# Editing a nanobody against a YCII-related protein

The starting design is a 121-residue nanobody modelled against a largely helical face of a YCII-related domain-containing protein from the Terrabacteria group. All structures here are computed, and each reported effect reflects a prediction about the interface rather than a measurement.

Target sequence: MPSWIYLLHPPRPDFAATMTDEESTVFGEHFAYLQQLLADGVLVLAGPTLGTVNTGIAVFEAPDEAAARAVMEADPTIVHGVVTGELREMRVSLLRGRD

Starting nanobody: DVQLVESGGGLVQAGGSLRLSCAASGFTFSKYIMYWGRQAPGKGREWVSGIGPKGTFTAYASSVKGRFTISRDNAKNTLYLQMNNLKPEDTALYYCAKFTVEPNFQYYESWGQGTQVTVSS

Folding the sequences together gives this model.
Amino acid sequence: MPSWIYLLHPPRPDFAATMTDEESTVFGEHFAYLQQLLADGVLVLAGPTLGTVNTGIAVFEAPDEAAARAVMEADPTIVHGVVTGELREMRVSLLRGRD
Amino acid sequence: DVQLVESGGGLVQAGGSLRLSCAASGFTFSKYIMYWGRQAPGKGREWVSGIGPKGTFTAYASSVKGRFTISRDNAKNTLYLQMNNLKPEDTALYYCAKFTVEPNFQYYESWGQGTQVTVSS
Repeated sequence: MPSWIYLLHPPRPDFAATMTDEESTVFGEHFAYLQQLLADGVLVLAGPTLGTVNTGIAVFEAPDEAAARAVMEADPTIVHGVVTGELREMRVSLLRGRD
Repeated sequence: DVQLVESGGGLVQAGGSLRLSCAASGFTFSKYIMYWGRQAPGKGREWVSGIGPKGTFTAYASSVKGRFTISRDNAKNTLYLQMNNLKPEDTALYYCAKFTVEPNFQYYESWGQGTQVTVSS
């Protein structure tokens, strides 16, 4: 099964510290979406970078680019236009517990 | 201590309606995002609907959009879920949750014990 990463780019540098009520509510839905992907065996790992720039990442499995793009585009932060997304195919060369 | 007590569940025929309530205490209700989730027997948890602290922003899972309406009354510290046009697949334990995302992206959830909704065909 091919592996993919999607990146979620925050709309501004201080996003984490300045989220509006609307943005925070969307992130509640986003967190639940990621939990579902994990429970379904799709998600390998997810989380943001910390510090000044908080780039979200999600590493996951999908059979092809169209399926992978559907996974990224269904993320509530993309659906509600809170962040912008970037999708790339990747190779998981090492994974703790597998290797 | 945070307490969330759900009520309003029951047995209803397909096509029917129910209104769920969640009484909140132990925190300043009006400061927090709230959501409804559900869990069917043998299934994982499913996020159903969320509402911002002021009640001006709402969001719904695609499976319930157009049928369910989330609302809150901050004066009564109560969260609601109006469920219309119920289907057998809506059968689940419904729970409310208090949600927080911290600036360091640490997520916190507190949730109630739930109220059972059973939809017969």

Numbering runs sequentially along each chain, without an antibody scheme. In CDR1, I33 rests on target S24 and T25. In CDR2, P53 meets target D21, and F57 covers target E22, T25 and V26. Framework W47 lies against target E29 and A32.

From CDR3, F99 contacts target F27, G28 and F31, V101 meets target S24, and Y107 leans on target F31. The binder's F105 reaches target A16, M19, F27, P48 and N54.

Each variant is made from, and compared with, the best design so far, called the reference.

## 1. F57L

Leucine replaces the CDR2 ring that covers target E22, T25 and V26. The modelled interaction gets weaker, and the variant cannot be placed reliably. Leucine is also hydrophobic, but probably covers less of this surface.

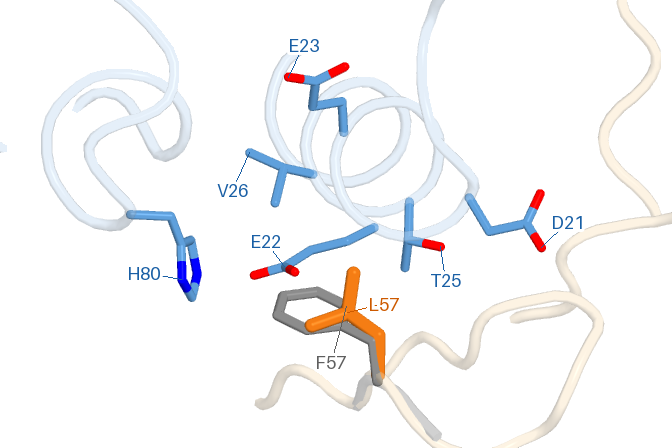
F57L overlaid on the earlier pose near target E22, T25 and V26, with the old side chain gray, the new one orange and target residues blue. Only one of the repeated predictions is pictured each time, with dashes for its possible hydrogen bonds; some don't hold up in repeat predictions, and the text doesn't count them.

## 2. Y107Q

Binder Y107, which leans on target F31, becomes glutamine. The edit is predicted to weaken binding, and no dependable pose emerges. A flexible, polar amide is likely a poor substitute for contact between two aromatic rings.

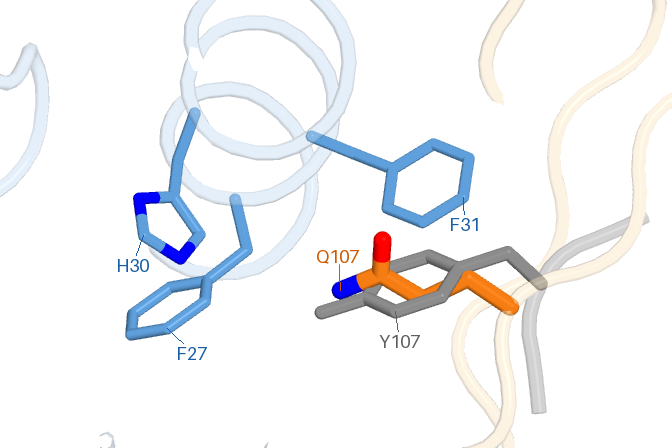
Y107Q beside target F27, H30 and F31.

## 3. A59F

In CDR2, A59 only grazes target E29 and H80. Changing it to phenylalanine is predicted to be deleterious, and leaves the binding geometry uncertain. There may be too little room here for a ring.

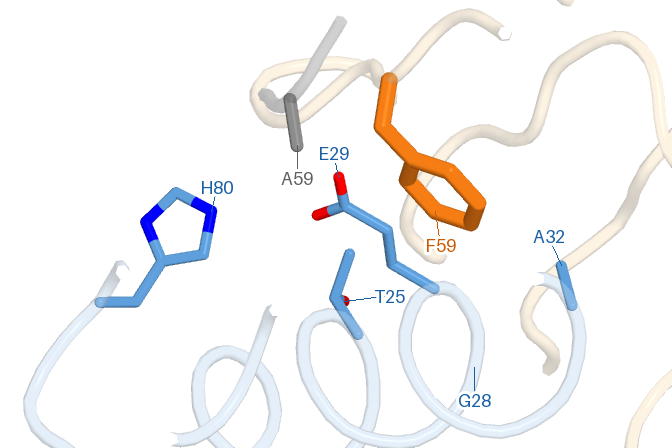
A59F with target E29, A32 and H80.

## 4. N104L

N104 in CDR3, in marginal contact with target L50, becomes leucine. Predicted affinity decreases. With no trustworthy pose to inspect, contacts cannot explain why, and the starting design remains the reference.

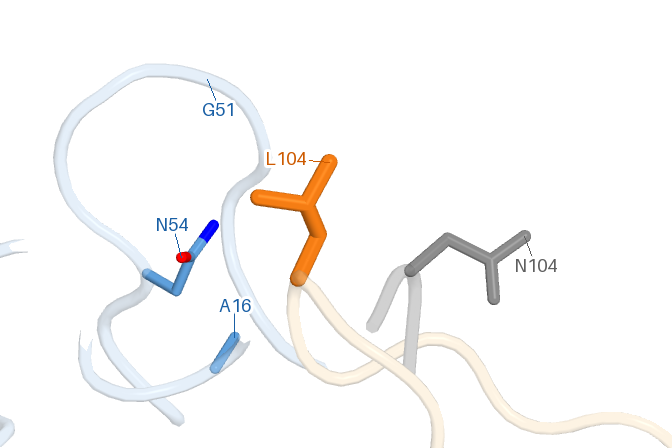
N104L near target A16, G51 and N54.

## 5. I33V

Binder I33 sits on target S24 and T25, and valine shortens it by one carbon. The modelled interaction gets much stronger, and this variant becomes the reference.

V33 keeps both partners, while binder V101 loses its contact with target S24. The contacts do not explain so large a gain, though a smaller branched side chain may sit more comfortably against the helix.

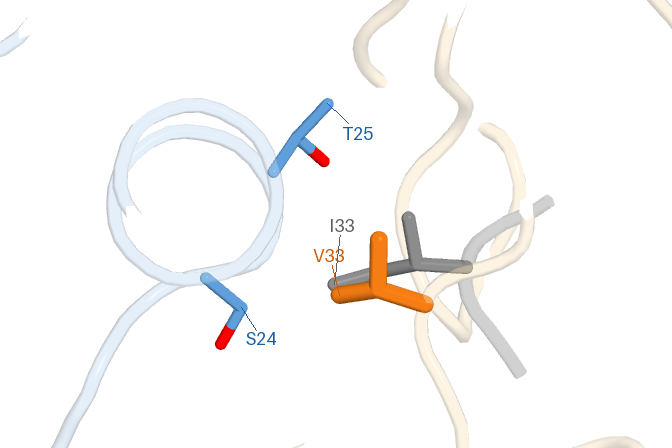
I33V against target S24 and T25.

## 6. N104F

Binder N104, still just brushing target L50, now becomes phenylalanine. The edit is predicted to be neutral and is not kept.

F104 rests on target A17 and makes a backbone-to-backbone hydrogen bond with target A16, but binder P103 loses its own contact with A17. Gain and loss may cancel. Neither hydrophobic replacement at 104 improves on its reference.

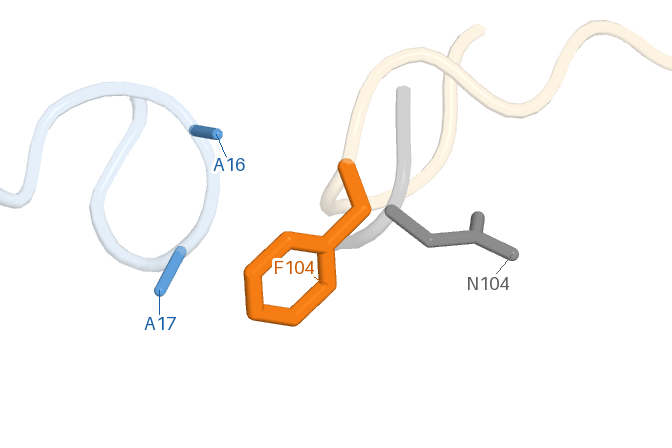
N104F with target A16 and A17.

## 7. V33D, G52N and P53Y

Three binder residues change together: V33, which contacts target S24 and T25; G52, whose backbone hydrogen-bonds to target T25; and P53, which meets target D21. Predicted affinity decreases sharply, and the model finds no convincing arrangement.

Burying a charge at 33 or crowding CDR2 could each be costly, but their effects cannot be separated here.

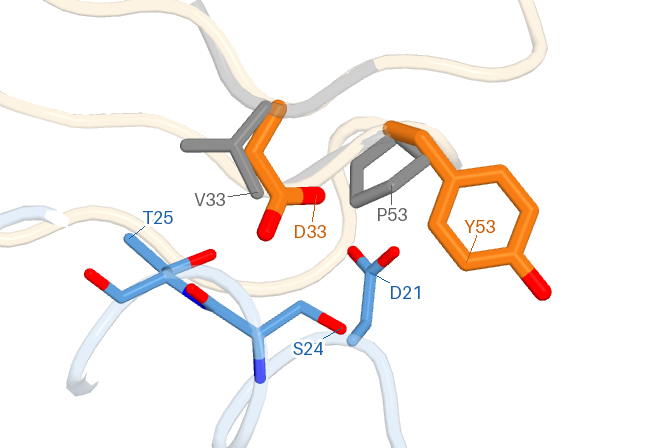
V33D and P53Y overlaid on the earlier pose, with target D21, S24 and T25.

## 8. A59Y

Tyrosine replaces binder A59, which lightly touches target E29. This is predicted to weaken binding greatly, and the placement becomes unreliable. Together with A59F, the result suggests that aromatic side chains are too bulky here.

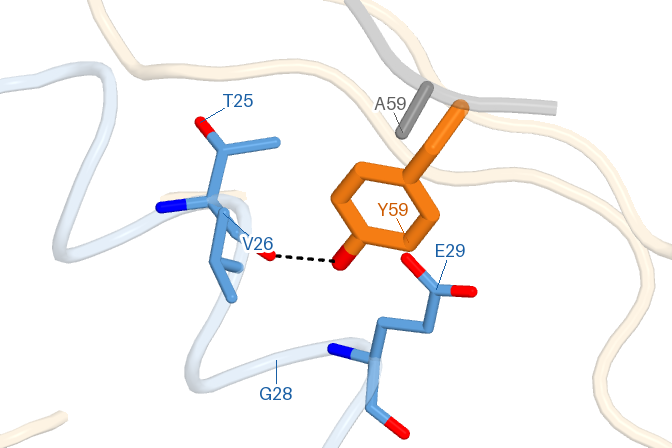
A59Y near target T25, V26, G28 and E29.

## 9. G52R

Binder G52, hydrogen-bonded through its backbone to target T25, becomes arginine. The modelled interaction gets far weaker, with no well-defined pose. Glycine probably allows a close approach or a loop shape that a long side chain prevents.

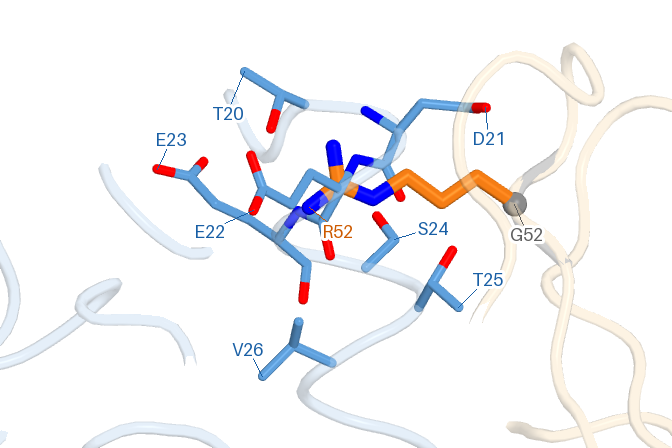
G52R overlaid on the earlier pose, beside target T20 through V26.

## 10. E102Y

E102 in CDR3 skims target A16 and is changed to tyrosine. Predicted affinity is essentially unchanged, so the reference stays.

Y102 only grazes target M19, and binder P103 no longer rests on target A17. Position 102 seems too peripheral for either side chain to contribute much.

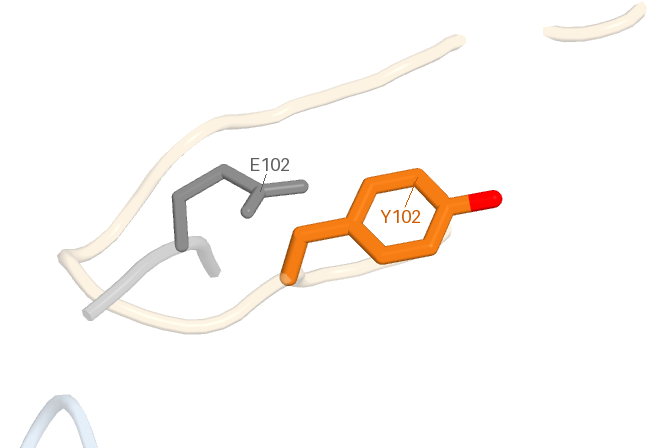
E102Y, with no target residue close enough to draw.

## 11. G50L

Leucine adds a side chain at binder G50, which has only a glancing contact with target T25. The edit is predicted to be strongly deleterious, and no credible pose results. The space above this glycine may be needed for the target helix or neighbouring binder residues.

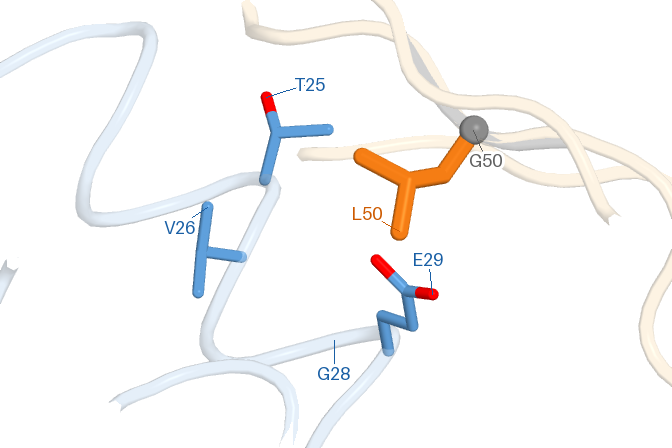
G50L overlaid on the earlier pose, with target T25, G28 and E29.

## 12. M34L

M34 in CDR1, which has no consistent contact with the target, becomes leucine. Predicted affinity increases substantially, and M34L joins I33V in the reference.

L34 has no steady target contact either, so the effect appears indirect. This position usually points into a nanobody's core, where leucine might adjust how neighbouring V33 and the rest of CDR1 are presented.

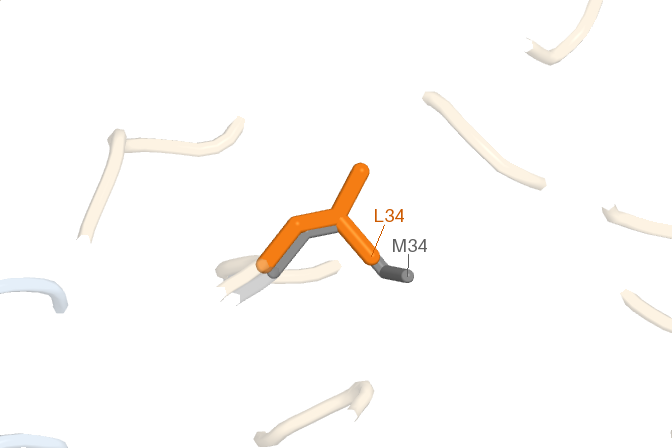
M34L, with no target residue near enough to show.

## 13. G52N, P53Y and K54R

These edits alter a continuous stretch of CDR2. The G52 backbone hydrogen-bonds to target T25, while P53 and K54 lie against target D21, with K54 adding a backbone hydrogen bond to it. The modelled interaction gets much weaker.

N52 and the Y53 backbone each hydrogen-bond to target D21, and both residues press against it. However, R54 hardly reaches D21, and binder T56 and F57 lose their hydrogen bonds to it. The new bonds likely displace a better-fitting network, though no single edit can be blamed.

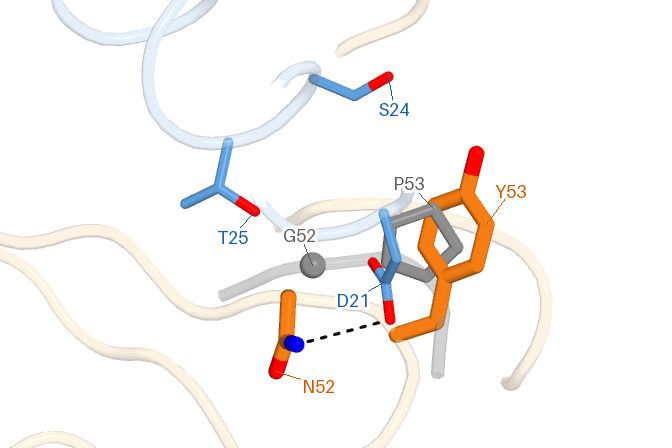
G52N and P53Y with target D21, S24 and T25.

## 14. G50F

Binder G50, just touching target T25, now becomes phenylalanine. Predicted affinity decreases steeply, and the complex cannot be modelled with confidence. As with leucine, crowding is the likely cause: sparse contact need not mean spare room.

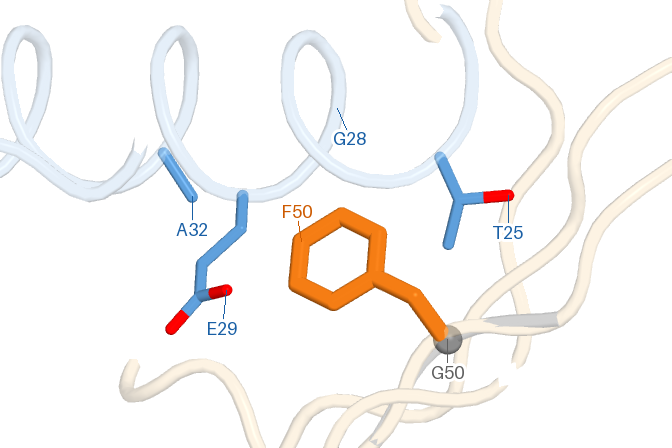
G50F overlaid on the earlier pose, near target T25, E29 and A32.

## 15. T56D

Binder T56 hydrogen-bonds to target D21 through both backbone and side chain. Replacing it with aspartate is predicted to weaken binding.

The pose shifts, leaving D56 near the similarly negative target E29. Binder V33 moves from target S24 and T25 to G28 and E29, and binder W47 trades target E29 for Q35. Aspartate lacks threonine's hydroxyl donor and probably repels target D21.

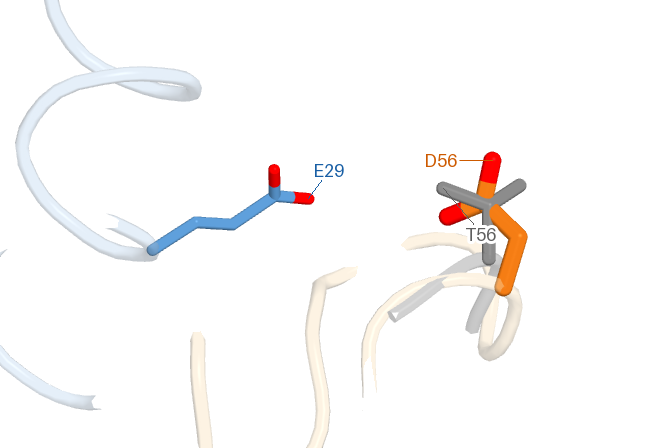
T56D near target E29, with the old binder laid onto the new pose.

## 16. K54D, F99L and P103K

Binder K54 lies against target D21 and hydrogen-bonds to it through the backbone. In CDR3, F99 contacts target F27, G28 and F31, and P103 rests on target A17. Editing all three is predicted to be beneficial, and the variant becomes the reference.

The nanobody shifts along the helix. Its V33 leaves target S24 and T25 for G28 and E29, its Y35 gains target A32, and its W47 loses target E29. L99 retains target G28 and F31, K103 only brushes target A16, and D54 sits near the like charge of target E29.

The new packing may outweigh that repulsion, but no edit can be credited alone. T56D produces a similar shift with the opposite outcome, so movement by itself is not the explanation.

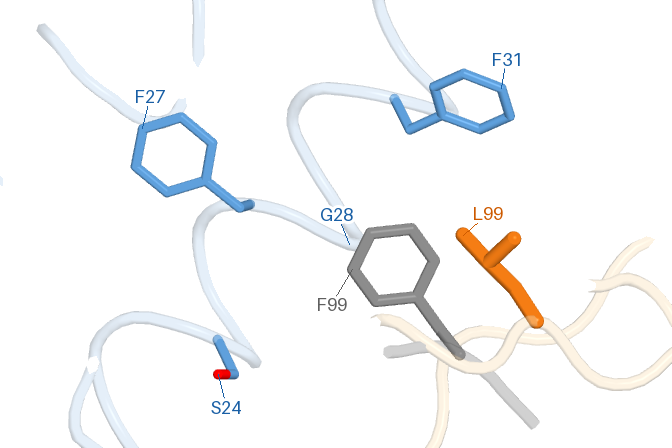
F99L with target S24, F27, G28 and F31.

## 17. V33Q

Binder V33, now against target G28 and E29, becomes glutamine. The edit is predicted to be highly deleterious and is not kept.

Q33 still contacts target G28 and hydrogen-bonds to the backbone of G28 and E29, while binder W47 gains a hydrogen bond to target Q35. However, binder Y35 loses target A32, and binder P53 and D54 part from target E29. The longer, polar side chain probably disrupts packing that matters more than the added bonds or the eased repulsion.

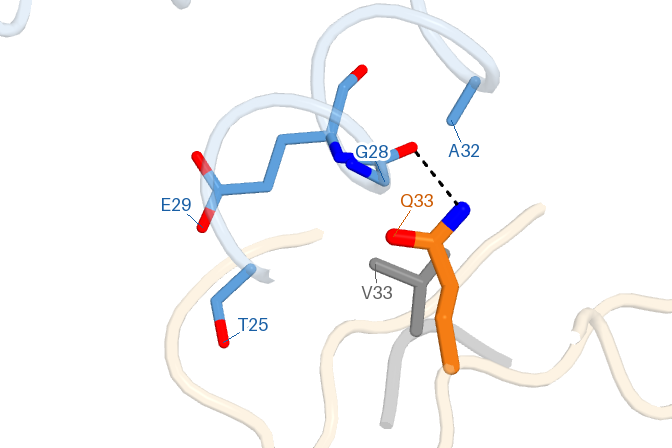
V33Q beside target T25, G28, E29 and A32.

## What this target wants from a binder

The best design is variant 16, carrying I33V, M34L, K54D, F99L and P103K. Its modelled interaction is far stronger than the starting design's, and its interface is predicted with confidence.

Final nanobody: DVQLVESGGGLVQAGGSLRLSCAASGFTFSKYVLYWGRQAPGKGREWVSGIGPDGTFTAYASSVKGRFTISRDNAKNTLYLQMNNLKPEDTALYYCAKLTVEKNFQYYESWGQGTQVTVSS

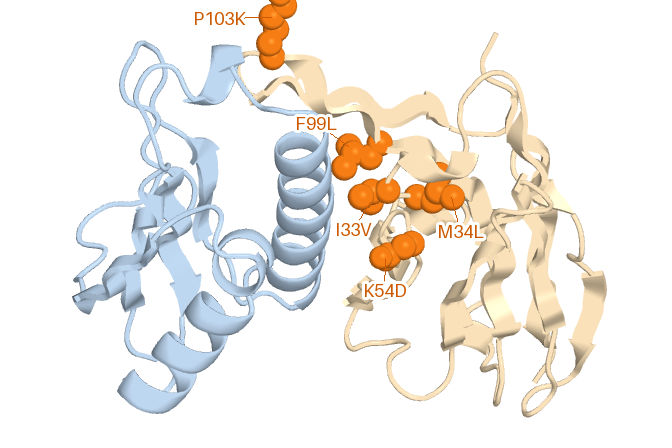
The final complex, with the target pale blue, the binder pale orange and side chains that differ from the start as orange spheres.

The predictions favor close hydrophobic packing along the target helix. Binder V33 fits against target G28 and E29, Y35 meets target A32, and W47 lies on target Q35 and Q36. Rings are preferred over the replacements tried at binder F57, now on target E29, A32, Y33 and P76, and at Y107, which joins L99 on target F31. Binder F105, never varied, fills a mostly hydrophobic patch formed by target F15, A16, M19, F27, P48 and N54.

Modelled hydrogen bonds surround this packing, linking the binder's Y60 backbone to target Q36, its S62 to target D40, its E109 to target Q35, and its N104 backbone to target A16.

On the binder, the predictions favor compact valine at 33, leucine behind the interface at 34, glycine at 50 and 52, threonine at 56 and alanine at 59, although most of these were tested before the pose shifted. They disfavor bulk at 50, 52 and 59, a long polar side chain at 33 and a negative charge at 56, and they show no gain from rings at 102 or 104. Extra hydrogen bonds appear to be a poor trade when they disturb contacts that already fit.